The target is Replication factor A protein 3 from Zoopagomycota.

Target sequence: MEKPTPRVNSGMLPQYTNTSVRLVGKVLQVQGTKAILEASDHGKVNIDLMPENNFGTQYVEVIGLVQDGRSIQEYSSCNLGDNFDLGNYNKLVELSQKYQGLFQ

Starting nanobody, numbered sequentially rather than by an antibody scheme: EVQLVESGGGLVQPGGSLRLSCTTSTSIVSKVAMGWYRQAPGKQRELVASININDKTYYADSMKGRFTISRDNARNTVFLEMNNLTTEDTAVYYCNANRPVSPDYYYDYWGQGTQVTVSS

Computed backbone of the complex, before any changes:
Amino acid sequence: MEKPTPRVNSGMLPQYTNTSVRLVGKVLQVQGTKAILEASDHGKVNIDLMPENNFGTQYVEVIGLVQDGRSIQEYSSCNLGDNFDLGNYNKLVELSQKYQGLFQ
Amino acid sequence: EVQLVESGGGLVQPGGSLRLSCTTSTSIVSKVAMGWYRQAPGKQRELVASININDKTYYADSMKGRFTISRDNARNTVFLEMNNLTTEDTAVYYCNANRPVSPDYYYDYWGQGTQVTVSS
Repeated sequence: MEKPTPRVNSGMLPQYTNTSVRLVGKVLQVQGTKAILEASDHGKVNIDLMPENNFGTQYVEVIGLVQDGRSIQEYSSCNLGDNFDLGNYNKLVELSQKYQGLFQ
Repeated sequence: EVQLVESGGGLVQPGGSLRLSCTTSTSIVSKVAMGWYRQAPGKQRELVASININDKTYYADSMKGRFTISRDNARNTVFLEMNNLTTEDTAVYYCNANRPVSPDYYYDYWGQGTQVTVSS
């Protein structure tokens, strides 16, 4: 069954284990195939990157599978630039959860 | 389009073991994360184990090293080996595949389930 990819912040990840999600965050650290992002609620999220990842700006959007409630296995990502408003994005995340049933 | 078929369930005594299999109608097993869920009567479905395309695995805390997920890409099959079973493991076990297809959508595939009953 086709489902919309939910937008999430760090606090929501435990609810989405083994589910594909969309998460935006500030890149804090990248080392090899591992990264740490600051999500829109300011929590830290571990990312297991694809070998060919292209993180190139301070803010990125990650599409991936939630593992263990604190990490995401990345499937794809998009650079959002160096000037992104995480606070406004977090309001979008909270609204999308409130209205998620509308897309059934 | 994609069908997942579980097998290997049944009745087993406490302390016993079972191996569940999930065979898919396509090669999706090699392309996406696969998972096993279970649902006991009156309870919500819960994730038991998952394995991603790089063979990294996850297990729920209650499995305590008793369960092992694996896959055989050549046979389009995912396995759940369950050991040291207790009555609390009694549930219908479901195979799941989670396939992202775009930033906006993913496919969520489920089998029909296989019953596991642990009782003396």

Every structure and outcome here reflects a computed picture of the interface, not a measurement at the bench.

## Trial 1: CDR2 and position 102

Problem: Binder N52 hydrogen-bonds to target Q67, and binder K56 forms a salt bridge with target D48. Binder N54 and S102 graze target Q73 and T5, respectively. What does N52T/N54Y/K56R/S102N do?

Solution: It is predicted to diminish binding, so the starting design remains the reference, the best design so far. The variant cannot be placed reliably on the target, leaving the cause open.

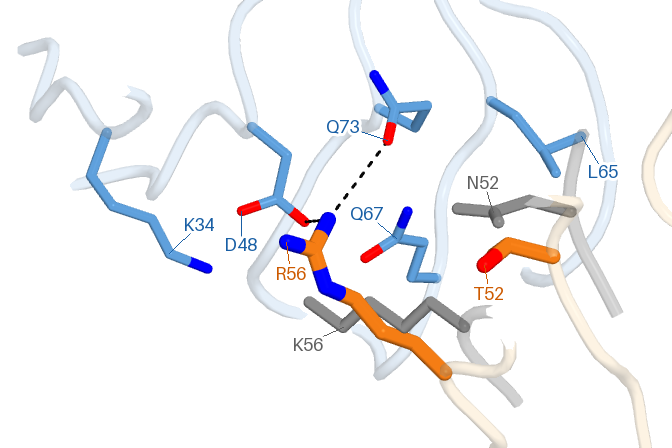
K56R and N52T, with old side chains in gray, new ones in orange, and target residues including D48 and Q67 in blue. Each close-up shows one of several predicted models, with close polar atoms joined by dashes; only those that persist from model to model count as bonds in the text.

## Trial 2: Removing charges

Problem: Binder P100 rests on target Y75, and binder D108 pairs with the charge of target K3. Binder D55 and R99 lack steady contacts. How does D55N/R99L/P100L/D108N fare?

Solution: The set is predicted to be harmful. No dependable complex emerges, and no single substitution can be blamed.

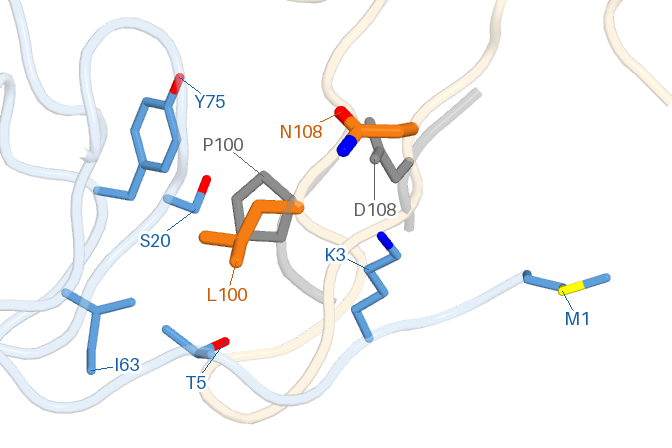
P100L and D108N near target M1, K3 and Y75.

## Trial 3: CDR2 and position 101

Problem: Binder N52, N54 and K56 face target Q67, Q73 and D48, while binder V101 has no regular partner. What about N52T/N54Y/K56R/V101P?

Solution: This is predicted to diminish binding, and the binder's placement is uncertain. The CDR2 substitutions shared with trial 1 are plausible suspects, although they are never tested alone.

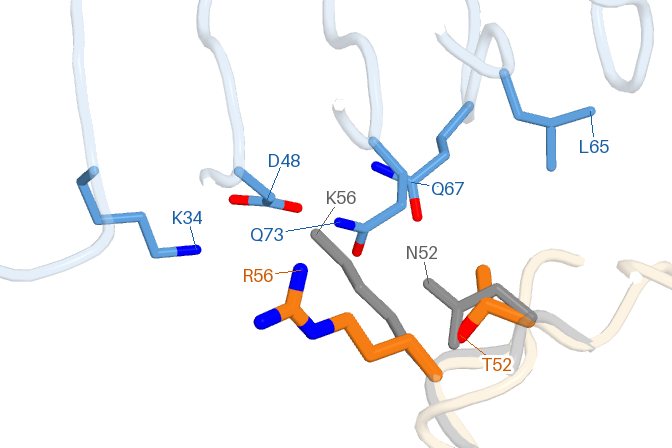
K56R and N52T laid onto the reference's pose, near target D48 and Q67.

## Trial 4: Positions 54 and 99 to 101

Problem: Binder N54 brushes target Q73, and binder P100 meets target Y75, with its neighbors R99 and V101 making no lasting contact. What follows from N54L/R99E/P100L/V101T?

Solution: The predicted effect is harmful, with no trustworthy contacts to inspect. P100L also appears in trial 2, which is suggestive but does not isolate it.

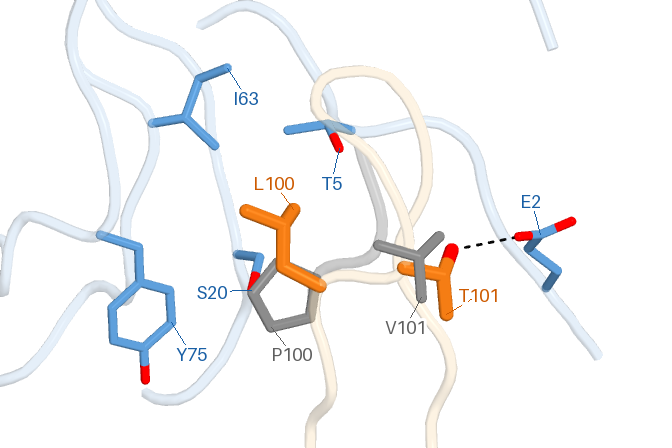
P100L and V101T with target S20, I63 and Y75.

## Trial 5: Proline, glycine and two similar swaps

Problem: Binder N52 and N98 hydrogen-bond to the target, at Q67 and at N18 and S20. Binder D104 salt-bridges target R22, and binder Y106 lies along target K3 to T5. How does N52P/N98Q/D104G/Y106F compare?

Solution: It is predicted to diminish binding and gives no clear bound arrangement. Proline restricts a backbone and glycine loosens it, so altered loop shapes are one possible cause.

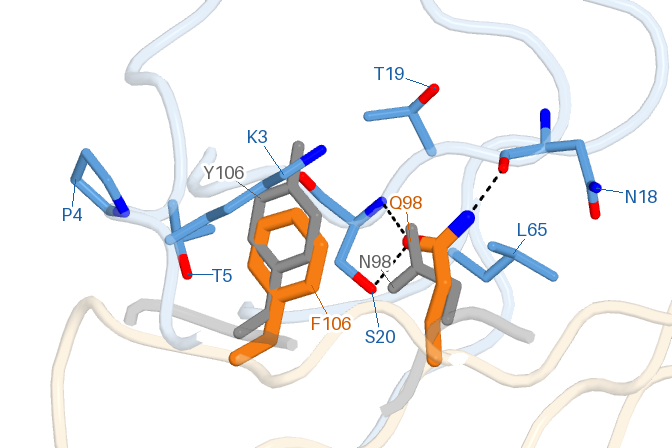
Y106F and N98Q beside target K3, P4, N18 and S20.

## Trial 6: Position 52 and the far side of CDR3

Problem: Binder N52 hydrogen-bonds to target Q67, and binder P103 touches target T5, R22 and I63. Binder Y106 and D108 run along the target's N-terminus, with a salt bridge from D108 to target K3. What does N52F/P103R/Y106F/D108L do?

Solution: The combination is predicted to boost binding and becomes the reference. Binder F52 spreads over target L65, V66 and Q67. Binder R103 gains a salt bridge to target E61, though it sits near the like charge of target R22. Binder F106 and L108 keep their backbone pairing with target K3 and M1, and binder S50 and N54 gain hydrogen bonds to target N18 and D48.

Broader nonpolar contact and the new charge pair may outweigh the lost interactions, but the credit belongs to the whole set.

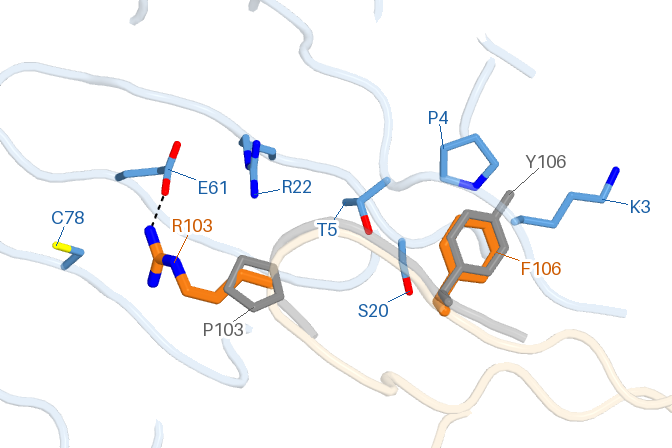
Y106F and P103R with target K3, P4, R22 and E61.

## Trial 7: Glycine at 50

Problem: Binder S50 nestles against target N18 and hydrogen-bonds to it. What happens with S50G?

Solution: It is predicted to be very harmful, and the binder has no reliable position. Glycine removes the whole side chain, suggesting that this small polar contact matters, though added flexibility could also contribute.

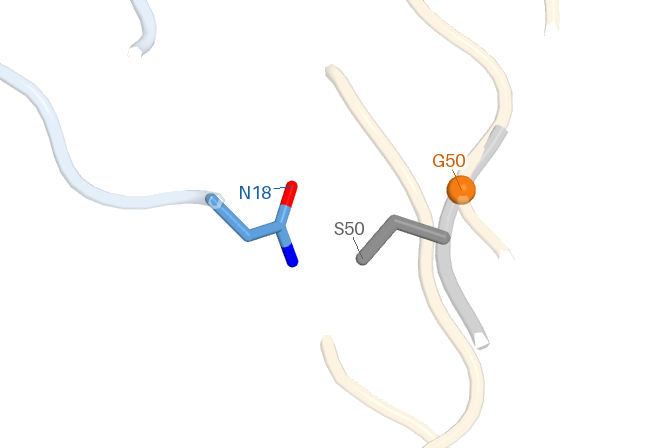
S50G next to target N18.

## Trial 8: Leucine at 53

Problem: Binder I53 leans on target Q73. Does moving the side chain's branch with I53L matter?

Solution: The swap is predicted to be harmless but no improvement, so I53 stays. Leucine touches the same residue, which apparently accepts either shape.

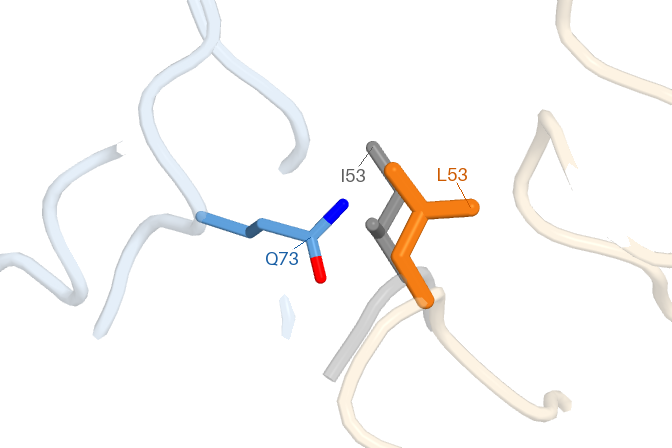
I53L beside target Q73.

## Trial 9: Four contact positions

Problem: Binder Y58 touches target T17, and binder N98 hydrogen-bonds to target N18 and S20. Binder D104 engages target T5 and R22, while binder L108 meets target M1 and K3. How does Y58H/N98D/D104H/L108Y fare?

Solution: Predicted binding is sharply diminished, with no credible complex. Aspartate at 98 lacks asparagine's side-chain hydrogen-bond donor and would put a charge by target L65, but the other substitutions could equally be responsible.

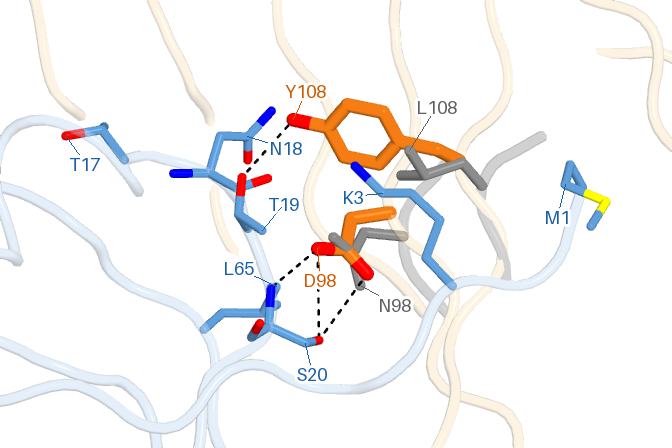
N98D and L108Y with target M1, K3, N18 and L65.

## Trial 10: Threonine at 98

Problem: Binder N98 hydrogen-bonds to target S20 and the backbone of target N18, while touching target L65. What does N98T do?

Solution: It is predicted to boost binding greatly and joins the reference. T98 gives up the S20 bond, keeps the N18 and L65 contacts, and settles against target T19. Nearby, binder F52 reaches target N18 and binder I53 reaches target L65. Threonine carries a hydroxyl and a methyl on a compact frame, which probably suits this partly polar, partly greasy spot.

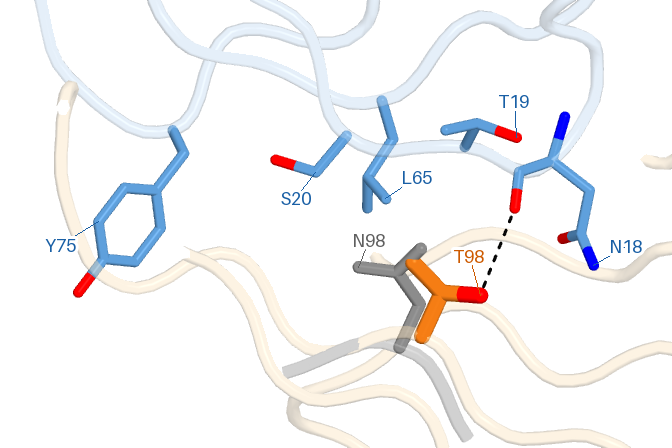
N98T among target N18, T19, S20 and L65.

## Trial 11: Leucine at 100

Problem: Binder P100 sits against target L65 and Y75. What does P100L do on its own?

Solution: A large drop in binding is predicted. Leucine keeps those partners and adds target S20 and G64, but binder Y37 loses its hydrogen bond to target N18, and CDR2 loses contacts with target L65 and Q73. The larger residue may shift the binder, or proline's ring may be needed to shape the loop. A side chain can touch more while the whole interface fits less well.

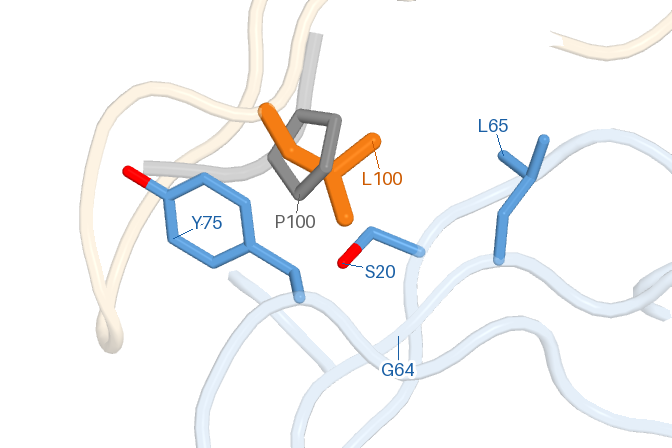
P100L against target S20, G64, L65 and Y75.

## Trial 12: Aromatics at 53 and 98

Problem: Binder I53 contacts target L65 and Q73, and binder T98 contacts target N18, T19 and L65. What comes of I53F/T98Y?

Solution: The pair is predicted to be very harmful and yields no settled complex. Tyrosine may be too large for the space threonine fills, although I53F could share the blame.

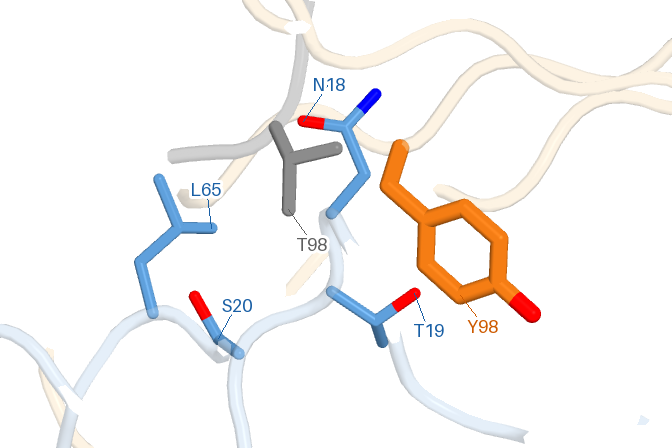
T98Y near target N18, T19 and L65.

## Trial 13: Tyrosine at 104

Problem: In the current reference, binder D104 pairs backbone to backbone with target T5 and no longer shows a steady salt bridge to target R22. How does D104Y fare?

Solution: It is predicted to be helpful and is carried forward. The backbone pairing persists, the ring gains no steady partner, and binder N54 loses a backbone hydrogen bond to target Q73. These contacts do not explain the gain.

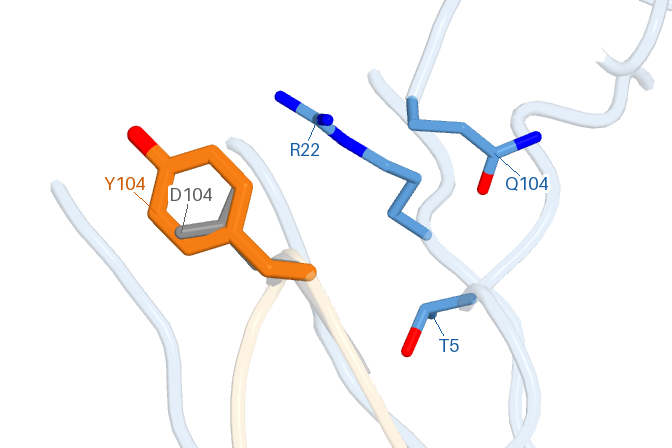
D104Y with target T5, R22 and Q104.

## Trial 14: Tryptophan at 33

Problem: Binder A33, in CDR1, touches target L65. What does the much larger side chain of A33W bring?

Solution: It is predicted to diminish binding severely, and no convincing placement is found. Alanine probably occupies a tight space that cannot take an indole ring.

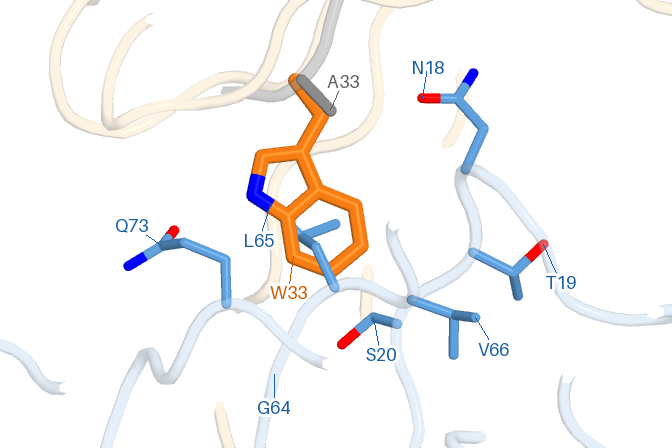
A33W laid onto the reference's pose, near target N18, L65 and V66.

## Trial 15: Positions 33, 50, 98 and 100

Problem: Binder A33, T98 and P100 all touch target L65, while binder S50 hydrogen-bonds to target N18. What is the effect of A33F/S50H/T98F/P100M?

Solution: The set is predicted to be very harmful, leaving the bound geometry unresolved. Every substitution adds bulk around the same patch, so crowding is a reasonable guess.

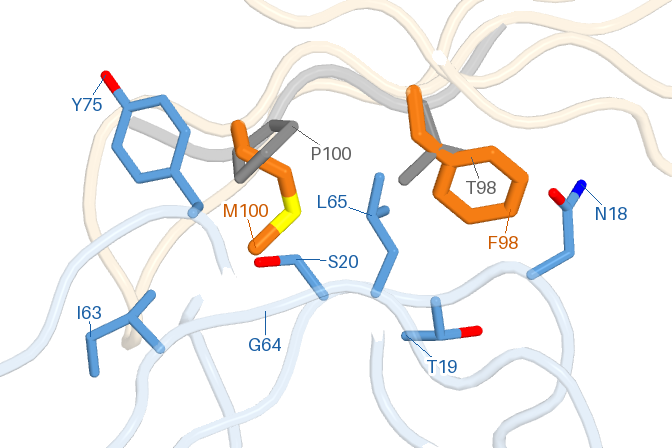
T98F and P100M laid onto the reference's pose, by target N18, L65 and Y75.

## Trial 16: Phenylalanine at 107

Problem: Binder Y107 lies against target E2. Does removing its hydroxyl with Y107F change anything?

Solution: The predicted effect is neutral, and the reference keeps tyrosine. Phenylalanine makes the same contact, so the hydroxyl seems to add little.

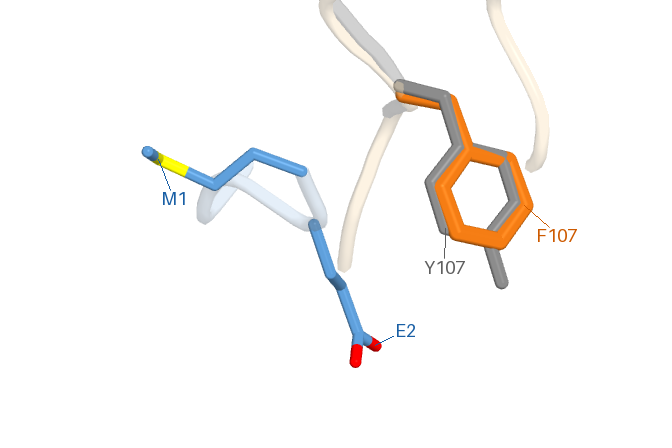
Y107F beside target M1 and E2.

## Trial 17: Glycine at 102

Problem: Binder S102 makes a backbone hydrogen bond to target T5. What happens with S102G?

Solution: It is predicted to diminish binding substantially. The T5 bond disappears, G102 only skims target I63, and binder T98 loses touch with target T19, although binder residues 103 to 105 pick up contacts. Glycine still has the backbone atoms for that bond, so its flexibility probably lets the loop rearrange.

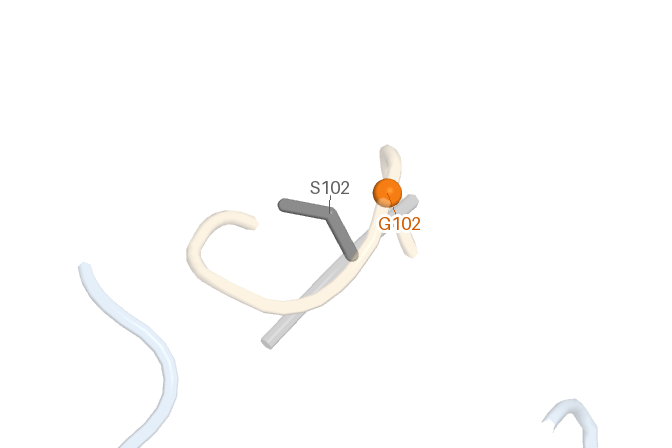
S102G, with no target residue close enough to be drawn.

## Trial 18: Positions 55 and 107

Problem: Binder D55 has no persistent target contact, and binder Y107 rests on target E2. How does D55G/Y107Q compare?

Solution: The pair is predicted to boost binding and enters the reference. G55 still has no steady partner, Q107 only brushes target M1 and E2, and binder N54 regains its backbone hydrogen bond to target Q73. Glycine may ease the CDR2 turn, but neither substitution is tested alone.

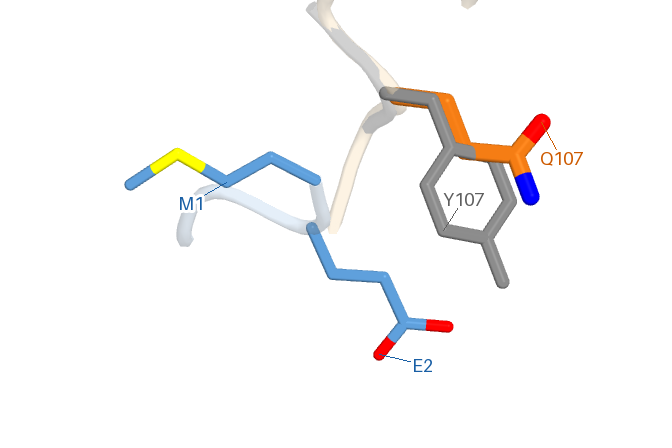
Y107Q near target M1 and E2.

## What this target wants

The best design overall comes from trial 18. It carries N52F/D55G/N98T/P103R/D104Y/Y106F/Y107Q/D108L, has a confidently modelled interface, and is predicted to bind far better than the start.

Final sequence: EVQLVESGGGLVQPGGSLRLSCTTSTSIVSKVAMGWYRQAPGKQRELVASIFINGKTYYADSMKGRFTISRDNARNTVFLEMNNLTTEDTAVYYCNATRPVSRYYFQLYWGQGTQVTVSS

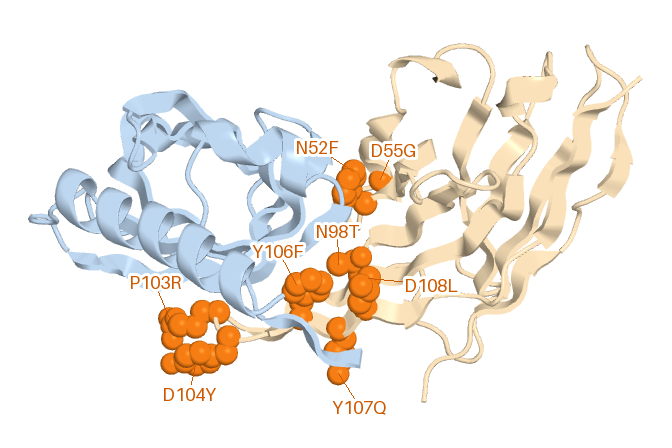
The final complex, with the target in pale blue, the binder in pale orange, and side chains that differ from the start as orange spheres.

Around target N18 and L65, the predictions favor compact binder residues: alanine at 33, serine at 50, proline at 100 and especially threonine at 98. Binder Y37, S50, N96 and T98 all hydrogen-bond to target N18. Larger nonpolar residues fit alongside, with binder F52 over target L65 to Q67 and isoleucine or leucine at 53 by target Q73. Binder N54 adds a polar link to target D48.

Along the target's N-terminus, the predictions favor backbone pairing from binder positions 104, 106 and 108, where tyrosine, phenylalanine and leucine serve well. Serine is preferred to glycine at 102, and position 107 does not appear to need a ring. Binder R103 supplies a positive partner for target E61, though its benefit, like that of F52, is seen only within a group.

The predictions argue against extra bulk at binder 33 and 100, probably against aromatics at 98, and against glycine at 50 or 102. They favor a close-fitting center of small side chains and a CDR3 that keeps its backbone aligned with the target's.